The target is a rubrerythrin diiron-binding domain-containing protein from a Pseudomonadota bacterium.

Target sequence: MSILFSASEIITMAIEVEKNGLNFYRAMVAKTKNEKAKTIFSFLATEETQHIKTFRELLKDLSPVAMSHTAEAEYNSYLNALTSSRIFTPDVDMDKLVKEIKDDIGAVDIAIKAEQESILFYYELREQTKAESRANIEAIIEEEKMHFAKLTQLKADLAKKQ

Starting minibinder sequence: MKFEDMSPEERRAFKESTIKELKEYIARKGEDLPFYTRMLENLQEIGDDDELLFELAAAIGAMLAQ

Computed backbone of the complex, before any changes:
Amino acid sequence: MSILFSASEIITMAIEVEKNGLNFYRAMVAKTKNEKAKTIFSFLATEETQHIKTFRELLKDLSPVAMSHTAEAEYNSYLNALTSSRIFTPDVDMDKLVKEIKDDIGAVDIAIKAEQESILFYYELREQTKAESRANIEAIIEEEKMHFAKLTQLKADLAKKQ
Amino acid sequence: MKFEDMSPEERRAFKESTIKELKEYIARKGEDLPFYTRMLENLQEIGDDDELLFELAAAIGAMLAQ
Repeated sequence: MSILFSASEIITMAIEVEKNGLNFYRAMVAKTKNEKAKTIFSFLATEETQHIKTFRELLKDLSPVAMSHTAEAEYNSYLNALTSSRIFTPDVDMDKLVKEIKDDIGAVDIAIKAEQESILFYYELREQTKAESRANIEAIIEEEKMHFAKLTQLKADLAKKQ
Repeated sequence: MKFEDMSPEERRAFKESTIKELKEYIARKGEDLPFYTRMLENLQEIGDDDELLFELAAAIGAMLAQ
């Protein structure tokens, strides 16, 4: 009952979320007619595979970070909220999600939200990780920030297009 | 078809065919080379038996098919 969110479970969830992101981006590449969007979604799909590879290596070298006893219950509630509110939860109905997307802007909005959610989640994962392992997570956070910026620009470009 | 329906030889052939097509695409393109180069590196690094291979190669293949 009280063994929720061990370091191993957190990283395993991150892997499943990244796999769902990969599947989402693959579906968007097949669906969009916009050449720039195809390129960006394909790039994001490849980035998700690199993030999964990084998380698999972290899982092998687990470096648990002890949390203070006073904050454990409230912090676990926060982590539960973060993971359960993500678009790409392990139980996401990907077919339904993709089917409900009506245009490229809708797809990009989902991608932007997913990148923002990842940034928040990976900052918390970084705090759970030993200092010597944090560099890998920090690199992923910086990549997610770049993805967010590229997607924001893509959205602006799509909104201006005739 | 599906990753699970592919023999090890079919998986390797799908991976290598996608790599070849992406290299040819990069050779023709004058723009967005960092994106395509990164895609190629990721595709080359993924293992033949990694369950993610199909999803990755399918995404790249769909981009190349336009």

All structures and changes in binding described here come from computation, not from experiment.

## Trial 1

Three swaps are made in the binder: Met39 to Phe, Glu45 to Gln and Glu55 to Lys. The variant ranks worse and has no reliable modelled pose. In the starting design, Met39 lies against the target's Thr39, Ser42, Phe43 and Thr46, while Glu45 and Glu55 form salt bridges with target Lys53 and Arg26. Neutralizing one charge, reversing another or introducing a rigid ring could each be responsible.

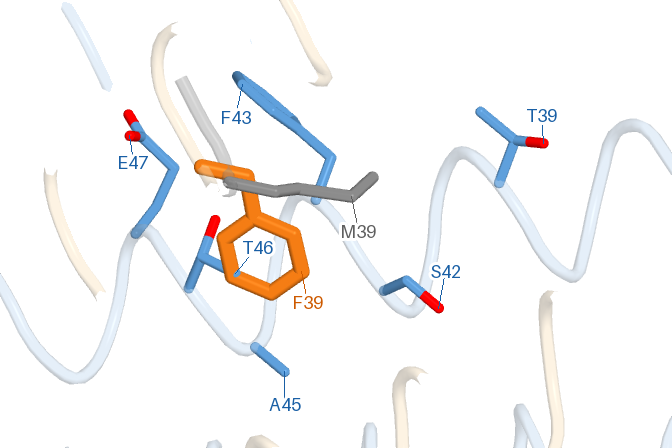
Met39 to Phe is laid onto the earlier pose near target Ser42, Phe43 and Thr46, with the old side chain gray, the new one orange and target residues blue. Dashes in these pictures mark polar contacts in a single prediction; some don't hold up in repeat predictions, and the text doesn't count them.

## Trial 2

Changing Phe35 to Met, in the binder's second helix, is expected to enhance affinity. Methionine touches the same target residues as the ring did: Thr39, Phe43 and Lys150. Its flexible chain may fit them more comfortably, but the contacts offer no clear explanation, and binder Asn42 even loses a hydrogen bond to target Gln50. The variant becomes the working design.

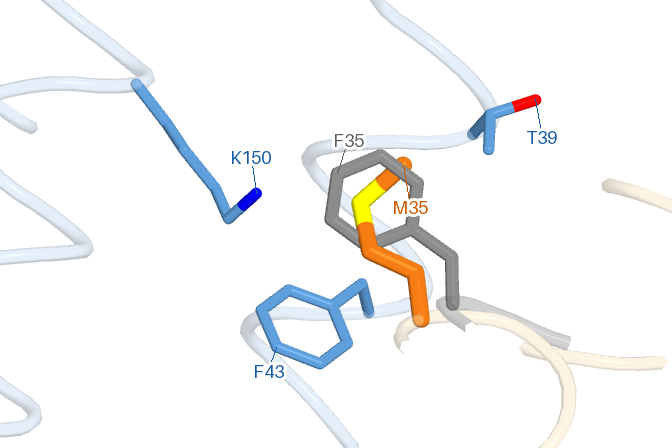
Phe35 to Met is shown with target Thr39, Phe43 and Lys150.

## Trial 3

The binder takes Met39 to Asp, Asn42 to Gln and Met63 to Thr. The calculation strongly disfavors the result and finds no dependable pose. Both methionines cover the target helix around Ser42, and Asn42 hydrogen-bonds to the backbone of target Thr46. Shorter, polar replacements for the methionines probably give up packing, and the longer amide may overshoot its partner.

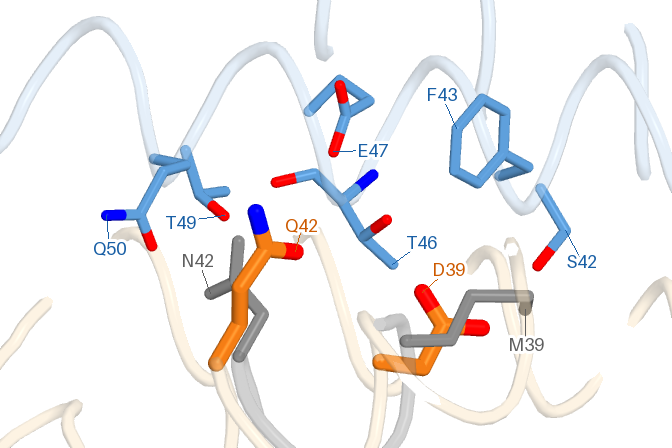
Asn42 to Gln and Met39 to Asp are overlaid on the earlier pose beside target Ser42, Phe43 and Thr46.

## Trial 4

With Arg38 to Pro, Leu52 to Arg and Ile60 to Leu, the design is expected to be a much weaker binder. It cannot be placed on the target with confidence. Binder Arg38 normally rests against target Phe43 and pairs with Glu47 and Glu143; proline cannot form those salt bridges and tends to disrupt helices. Arginine at binder position 52 brings charge to the target's Leu22 and Ile52, and the swap at 60 alters a contact with target Thr46. Their separate effects are unknown.

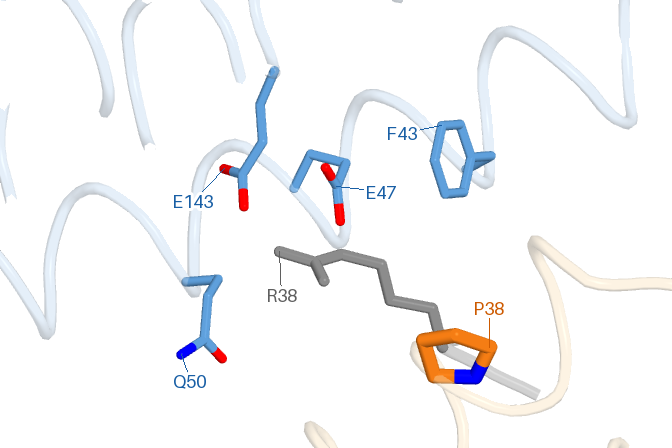
Arg38 to Pro is superimposed on the earlier pose with target Phe43, Glu47 and Glu143.

## Trial 5

Asp48 to Ala, in the loop between the binder's second and third helices, ranks better. Neither side chain keeps a contact with the target. Elsewhere, binder Met35 reaches target Ile40 and the backbone of binder Glu45 hydrogen-bonds to target Lys53, although binder Glu51 loses its salt bridge to target Lys19. Removing one charge from a run of acidic residues may help the loop settle. Ala48 joins Met35 in the working design.

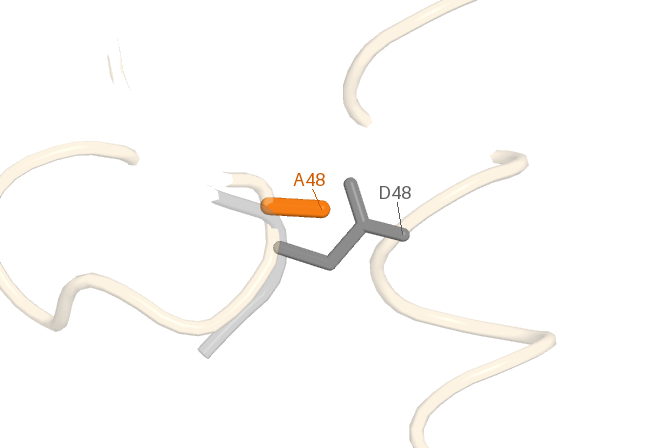
Asp48 to Ala is shown, with no target residue near enough to draw.

## Trial 6

Gly30 to Lys, Ile46 to Leu and Glu55 to Asp together are expected to reduce affinity. Binder Asp55 preserves the salt bridge to target Arg26, and position 30 stays clear of the target. Leu46, however, gives up isoleucine's contact with target Thr49 and only grazes Lys53. Binder Asn42 also loses hydrogen bonds to target Thr46 and Glu47. These losses may outweigh a new salt bridge from binder Asp32 to target Lys36.

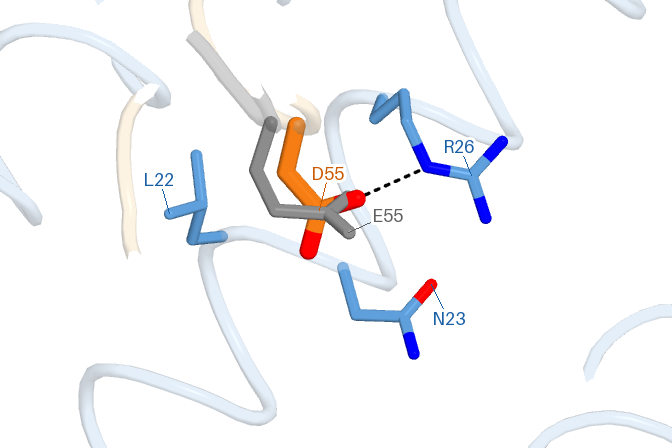
Glu55 to Asp is shown beside target Leu22, Asn23 and Arg26.

## Trial 7

The single swap Met39 to Gln is disfavored by the calculation. Glutamine keeps methionine's contacts with target Ser42, Phe43 and Thr46 and adds a hydrogen bond to Ser42. Yet binder Asn42, one helical turn away, loses its hydrogen bonds to target Thr46 and Glu47. A new polar contact need not be a net gain, and this site appears to prefer a flexible, nonpolar chain.

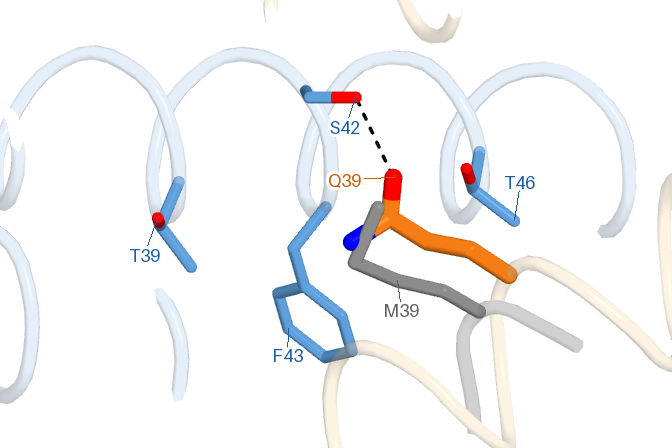
Met39 to Gln is shown among target Thr39, Ser42, Phe43 and Thr46.

## Trial 8

The binder's third helix receives Leu52 to Asn, Ala59 to Gln and Met63 to Leu. This variant ranks far worse. Both new amides hydrogen-bond to target Arg26, but Asn52 abandons leucine's contact with target Ile52, and Leu63 no longer touches target Ser42. Binder Asp50 also loses its salt bridge to target Arg56. The added hydrogen bonds seem poor compensation, though no single swap can be blamed.

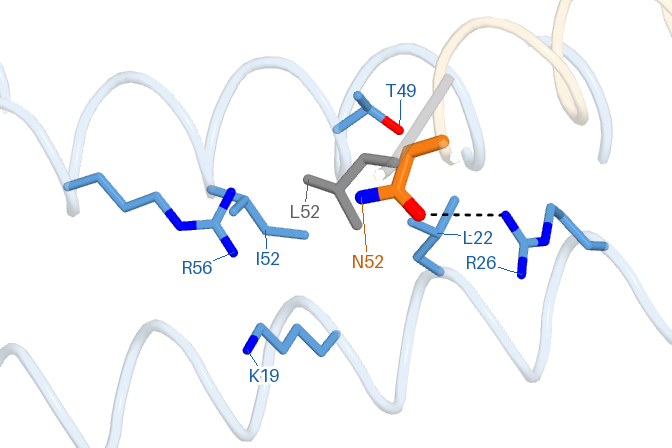
Leu52 to Asn is shown with target Leu22, Arg26 and Ile52.

## Trial 9

Combining Tyr36 to Phe, Met39 to Tyr and Ala62 to Ser is expected to reduce affinity sharply. No trustworthy pose emerges. In the working design, binder Tyr36 touches target Thr39, and binder Ala62 touches target Val29, a nonpolar partner less suited to serine. Tyrosine at binder position 39 may be too bulky for methionine's place, in keeping with the phenylalanine of trial 1, although neither ring is tested alone.

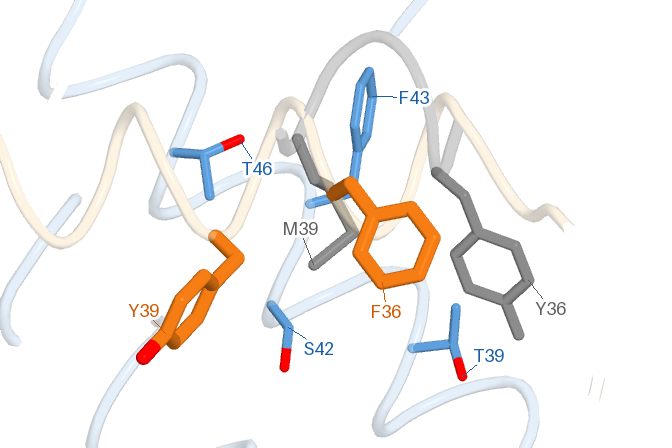
Met39 to Tyr and Tyr36 to Phe are laid onto the earlier pose near target Thr39, Ser42, Phe43 and Thr46.

## Trial 10

On its own, Glu55 to Asp ranks about level with the working design. The shorter acid still touches target Leu22 and pairs with Arg26, so either length seems to serve. This suggests that the setback in trial 6 involves its other swaps. The working design keeps Glu55.

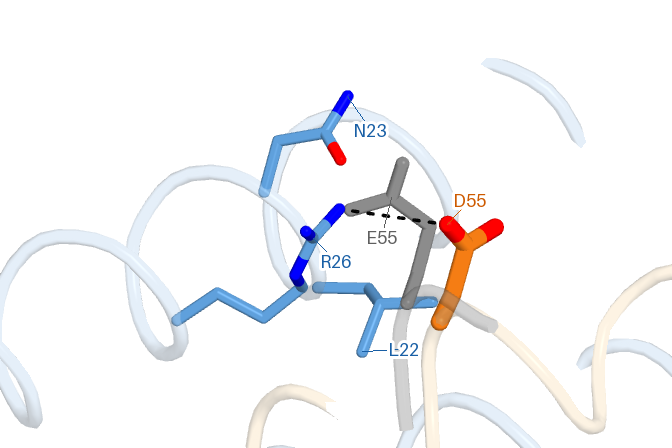
Glu55 to Asp is drawn with target Leu22, Asn23 and Arg26.

## Trial 11

Glu55 to Asp is now combined with Ala62 to Tyr and Leu64 to Ile, and the variant is expected to be a stronger binder. Where alanine reached only target Val29, the tyrosine ring spreads over Arg26, Val29 and Ala30. Binder Asp55 stays against target Leu22 but loses the salt bridge to Arg26, and binder Ile64, like the leucine before it, has no lasting target contact. The broader packing of Tyr62 is a plausible source of the gain, but that swap is not isolated. All three enter the working design.

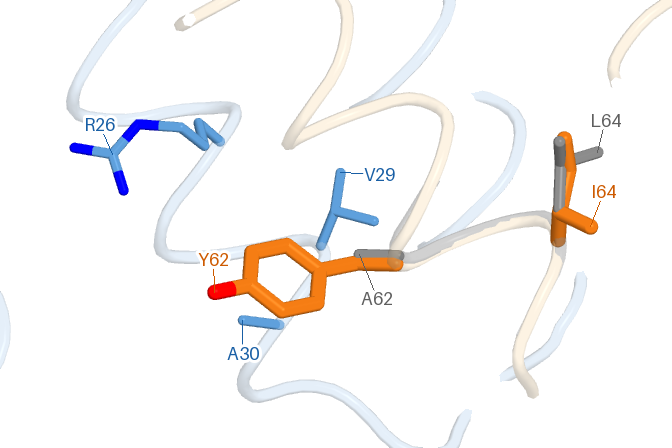
Ala62 to Tyr and Leu64 to Ile are shown with target Arg26, Val29 and Ala30.

## Trial 12

The swaps Leu33 to Glu, Glu41 to Gln and Ile46 to Leu are strongly disfavored by the calculation. The complex has no well-defined pose. Of the three original binder residues, only Ile46 steadily touches the target, at Thr49. Leucine may fit there less well, as trial 6 suggests, while the other swaps could act through the binder's own fold.

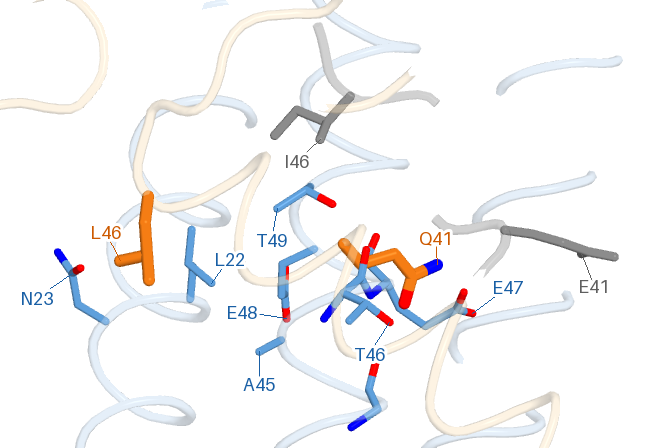
Ile46 to Leu and Glu41 to Gln are overlaid on the earlier pose, with target residues including Thr46 and Thr49.

## Trial 13

Met6 to Leu accompanies Glu41 to Gln and Ile46 to Leu, and the design ranks far worse. Its placement on the target is again uncertain. Binder Met6 has no steady target contact to lose. Suspicion falls on the two swaps shared with trial 12, although the contacts do not explain so large an effect.

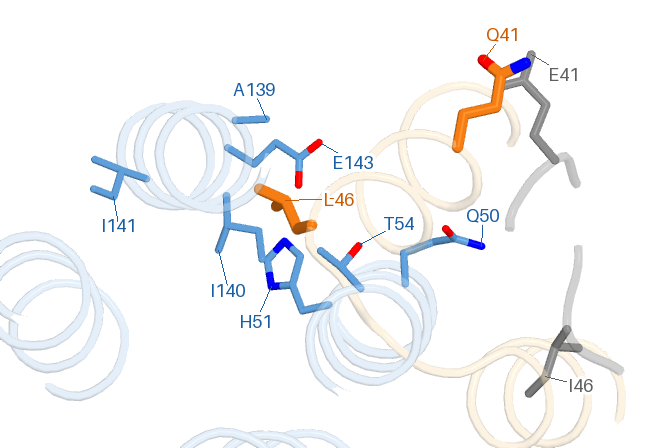
Ile46 to Leu and Glu41 to Gln are superimposed on the earlier pose, with target residues including Gln50, His51 and Glu143.

## Trial 14

A variant carrying Glu41 to Gln, Glu45 to Asp and Asp50 to Ser is expected to be a far weaker binder. It yields no credible pose. Binder Glu45 hydrogen-bonds to target Gln50, which a shorter acid may not reach, and serine cannot replace the salt bridge from binder Asp50 to target Arg56. Gln41 is common to trials 12 through 14, so it too is suspect, despite the lack of a steady target contact at that position.

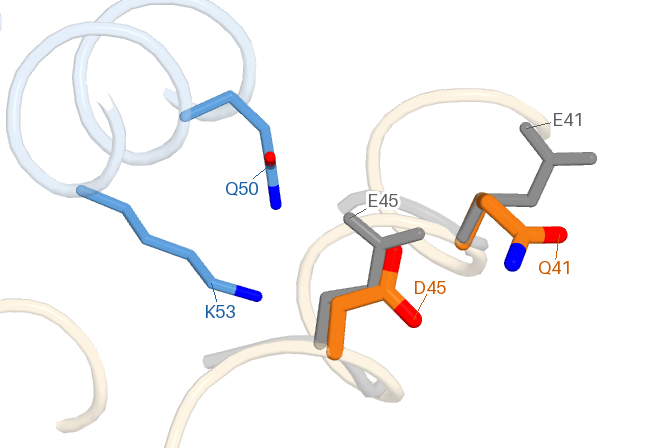
Glu45 to Asp and Glu41 to Gln are laid onto the earlier pose with target Gln50 and Lys53.

## Trial 15

Pro34 to Ala, at the start of the binder's second helix, is expected to reduce affinity. Neither residue holds a contact with the target, but neighboring Met35 loses touch with target Ile40 and Lys150. Proline's rigidity may position that methionine, and new contacts from the binder's third helix apparently do not compensate.

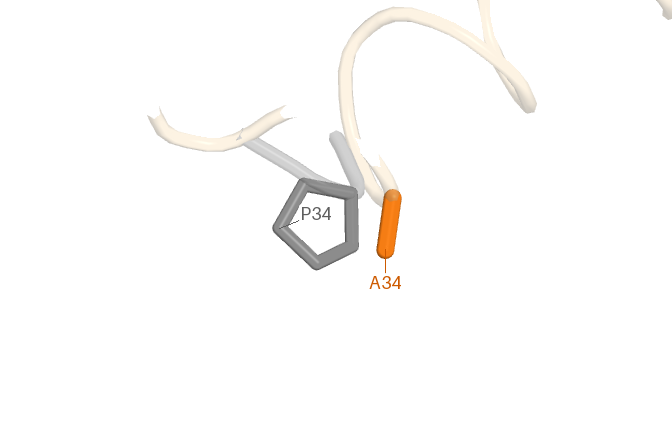
Pro34 to Ala is shown, with no target residue within drawing range.

## Trial 16

In the binder's first helix, Tyr25 to Arg ranks worse. Tyrosine only brushes target Glu35, whereas arginine forms a salt bridge with it. However, binder Lys29 loses its own bridge to that glutamate. One ion pair thus replaces another, and removing the ring may cost the binder some internal packing.

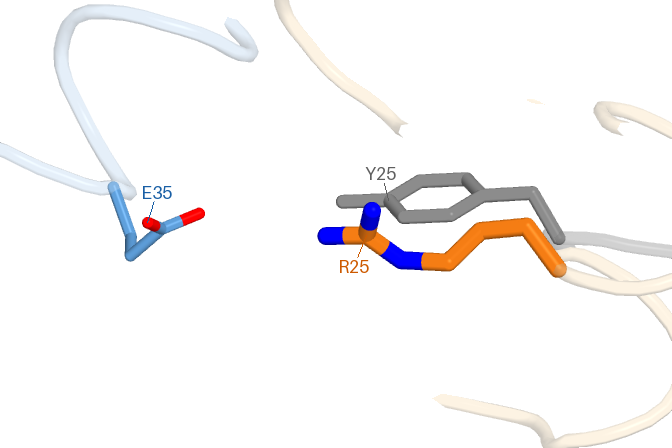
Tyr25 to Arg is shown beside target Glu35.

## Trial 17

Gly47 to Pro leaves predicted affinity essentially unchanged. This binder loop position has no steady target contact in either form. The loop seems to tolerate the stiffer residue, although binder Asn42 loses its hydrogen bond to the backbone of target Thr46. The swap is not kept.

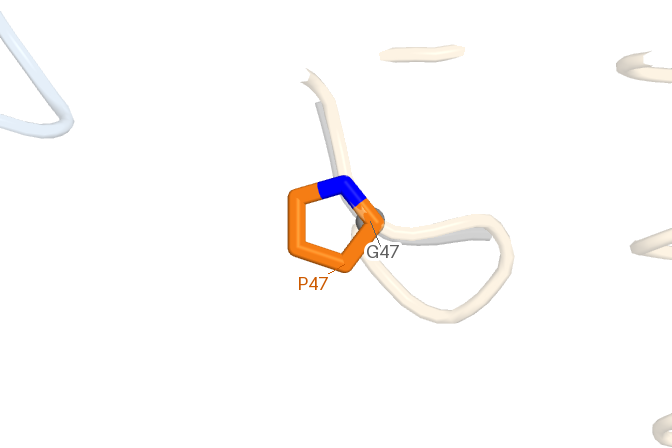
Gly47 to Pro is shown, with no target residue close enough to appear.

## Trial 18

At the binder's C-terminus, Gln66 to Phe is neither favored nor disfavored by the calculation. The ring extends glutamine's contact with target Lys38 to Lys33 and Glu35, while binder Ile46 loses contact with target Thr49. A nonpolar ring probably gains little among these charged side chains, and Gln66 stays.

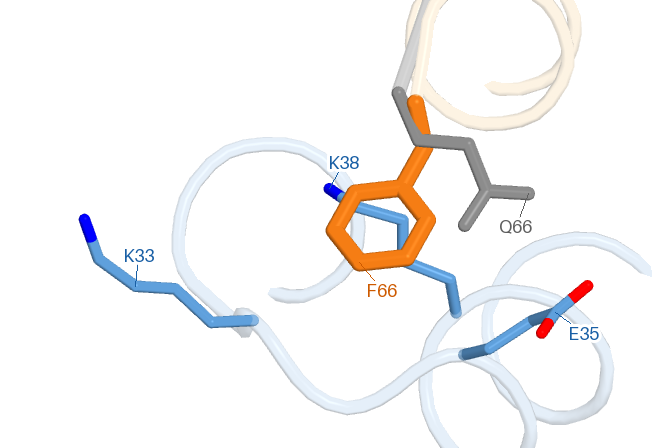
Gln66 to Phe is shown with target Lys33, Glu35 and Lys38.

## Trial 19

With Leu52 to Lys alone, the design is expected to be a much weaker binder. No reliable pose is found. Binder Leu52 sits against target Ile52, near the basic Lys19 and Arg56, so lysine probably both spoils a nonpolar contact and meets repulsion. Together with the arginine and asparagine variants of trials 4 and 8, this points to a hydrophobic requirement.

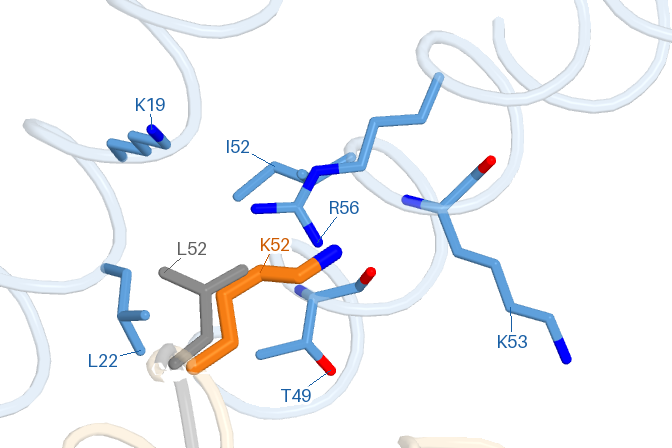
Leu52 to Lys is overlaid on the earlier pose among target Lys19, Leu22, Ile52 and Arg56.

## What the predictions favor

The best design overall comes from trial 11 and carries Phe35 to Met, Asp48 to Ala, Glu55 to Asp, Ala62 to Tyr and Leu64 to Ile. It ranks far better than the start, and its interface is predicted with confidence.

Final sequence: MKFEDMSPEERRAFKESTIKELKEYIARKGEDLPMYTRMLENLQEIGADDELLFDLAAAIGYMIAQ

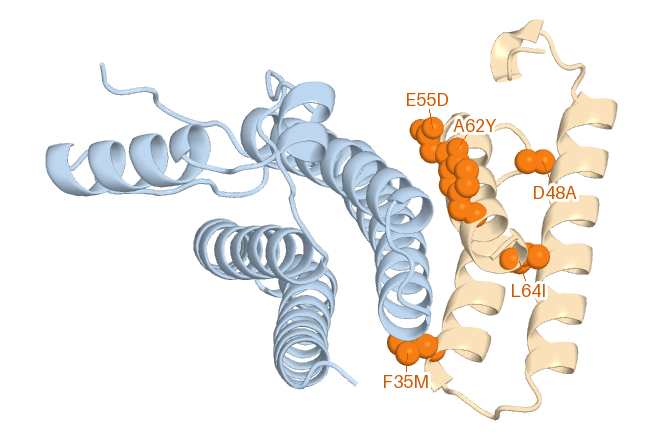
The final complex has the target in pale blue, the binder in pale orange and side chains that differ from the start as orange spheres.

The predictions favor nonpolar side chains along the target's helical face: flexible methionines at binder positions 35 and 39 around target Phe43, and leucine at 52 against target Ile52. Binder Ile46 and Leu56 cover target Thr49, and Tyr62 appears well suited to the patch formed by target Arg26, Val29 and Ala30.

Polar contacts complete the modelled interface. Binder Asn42 hydrogen-bonds to target Thr46 and Glu47, and binder Glu45 to target Gln50. The binder's acidic Asp50 and Glu51 face target Arg56, while its basic Lys29 and Arg38 meet target Glu35 and Glu47. Either acid serves at binder position 55, and away from the target, Pro34 and Ala48 are preferred.

The calculations argue against polar or charged residues at binder positions 39 and 52 and, less directly, against rings at 39, glutamine at 41 and leucine at 46. They also give little reason to add a hydrogen bond or salt bridge that displaces an existing one.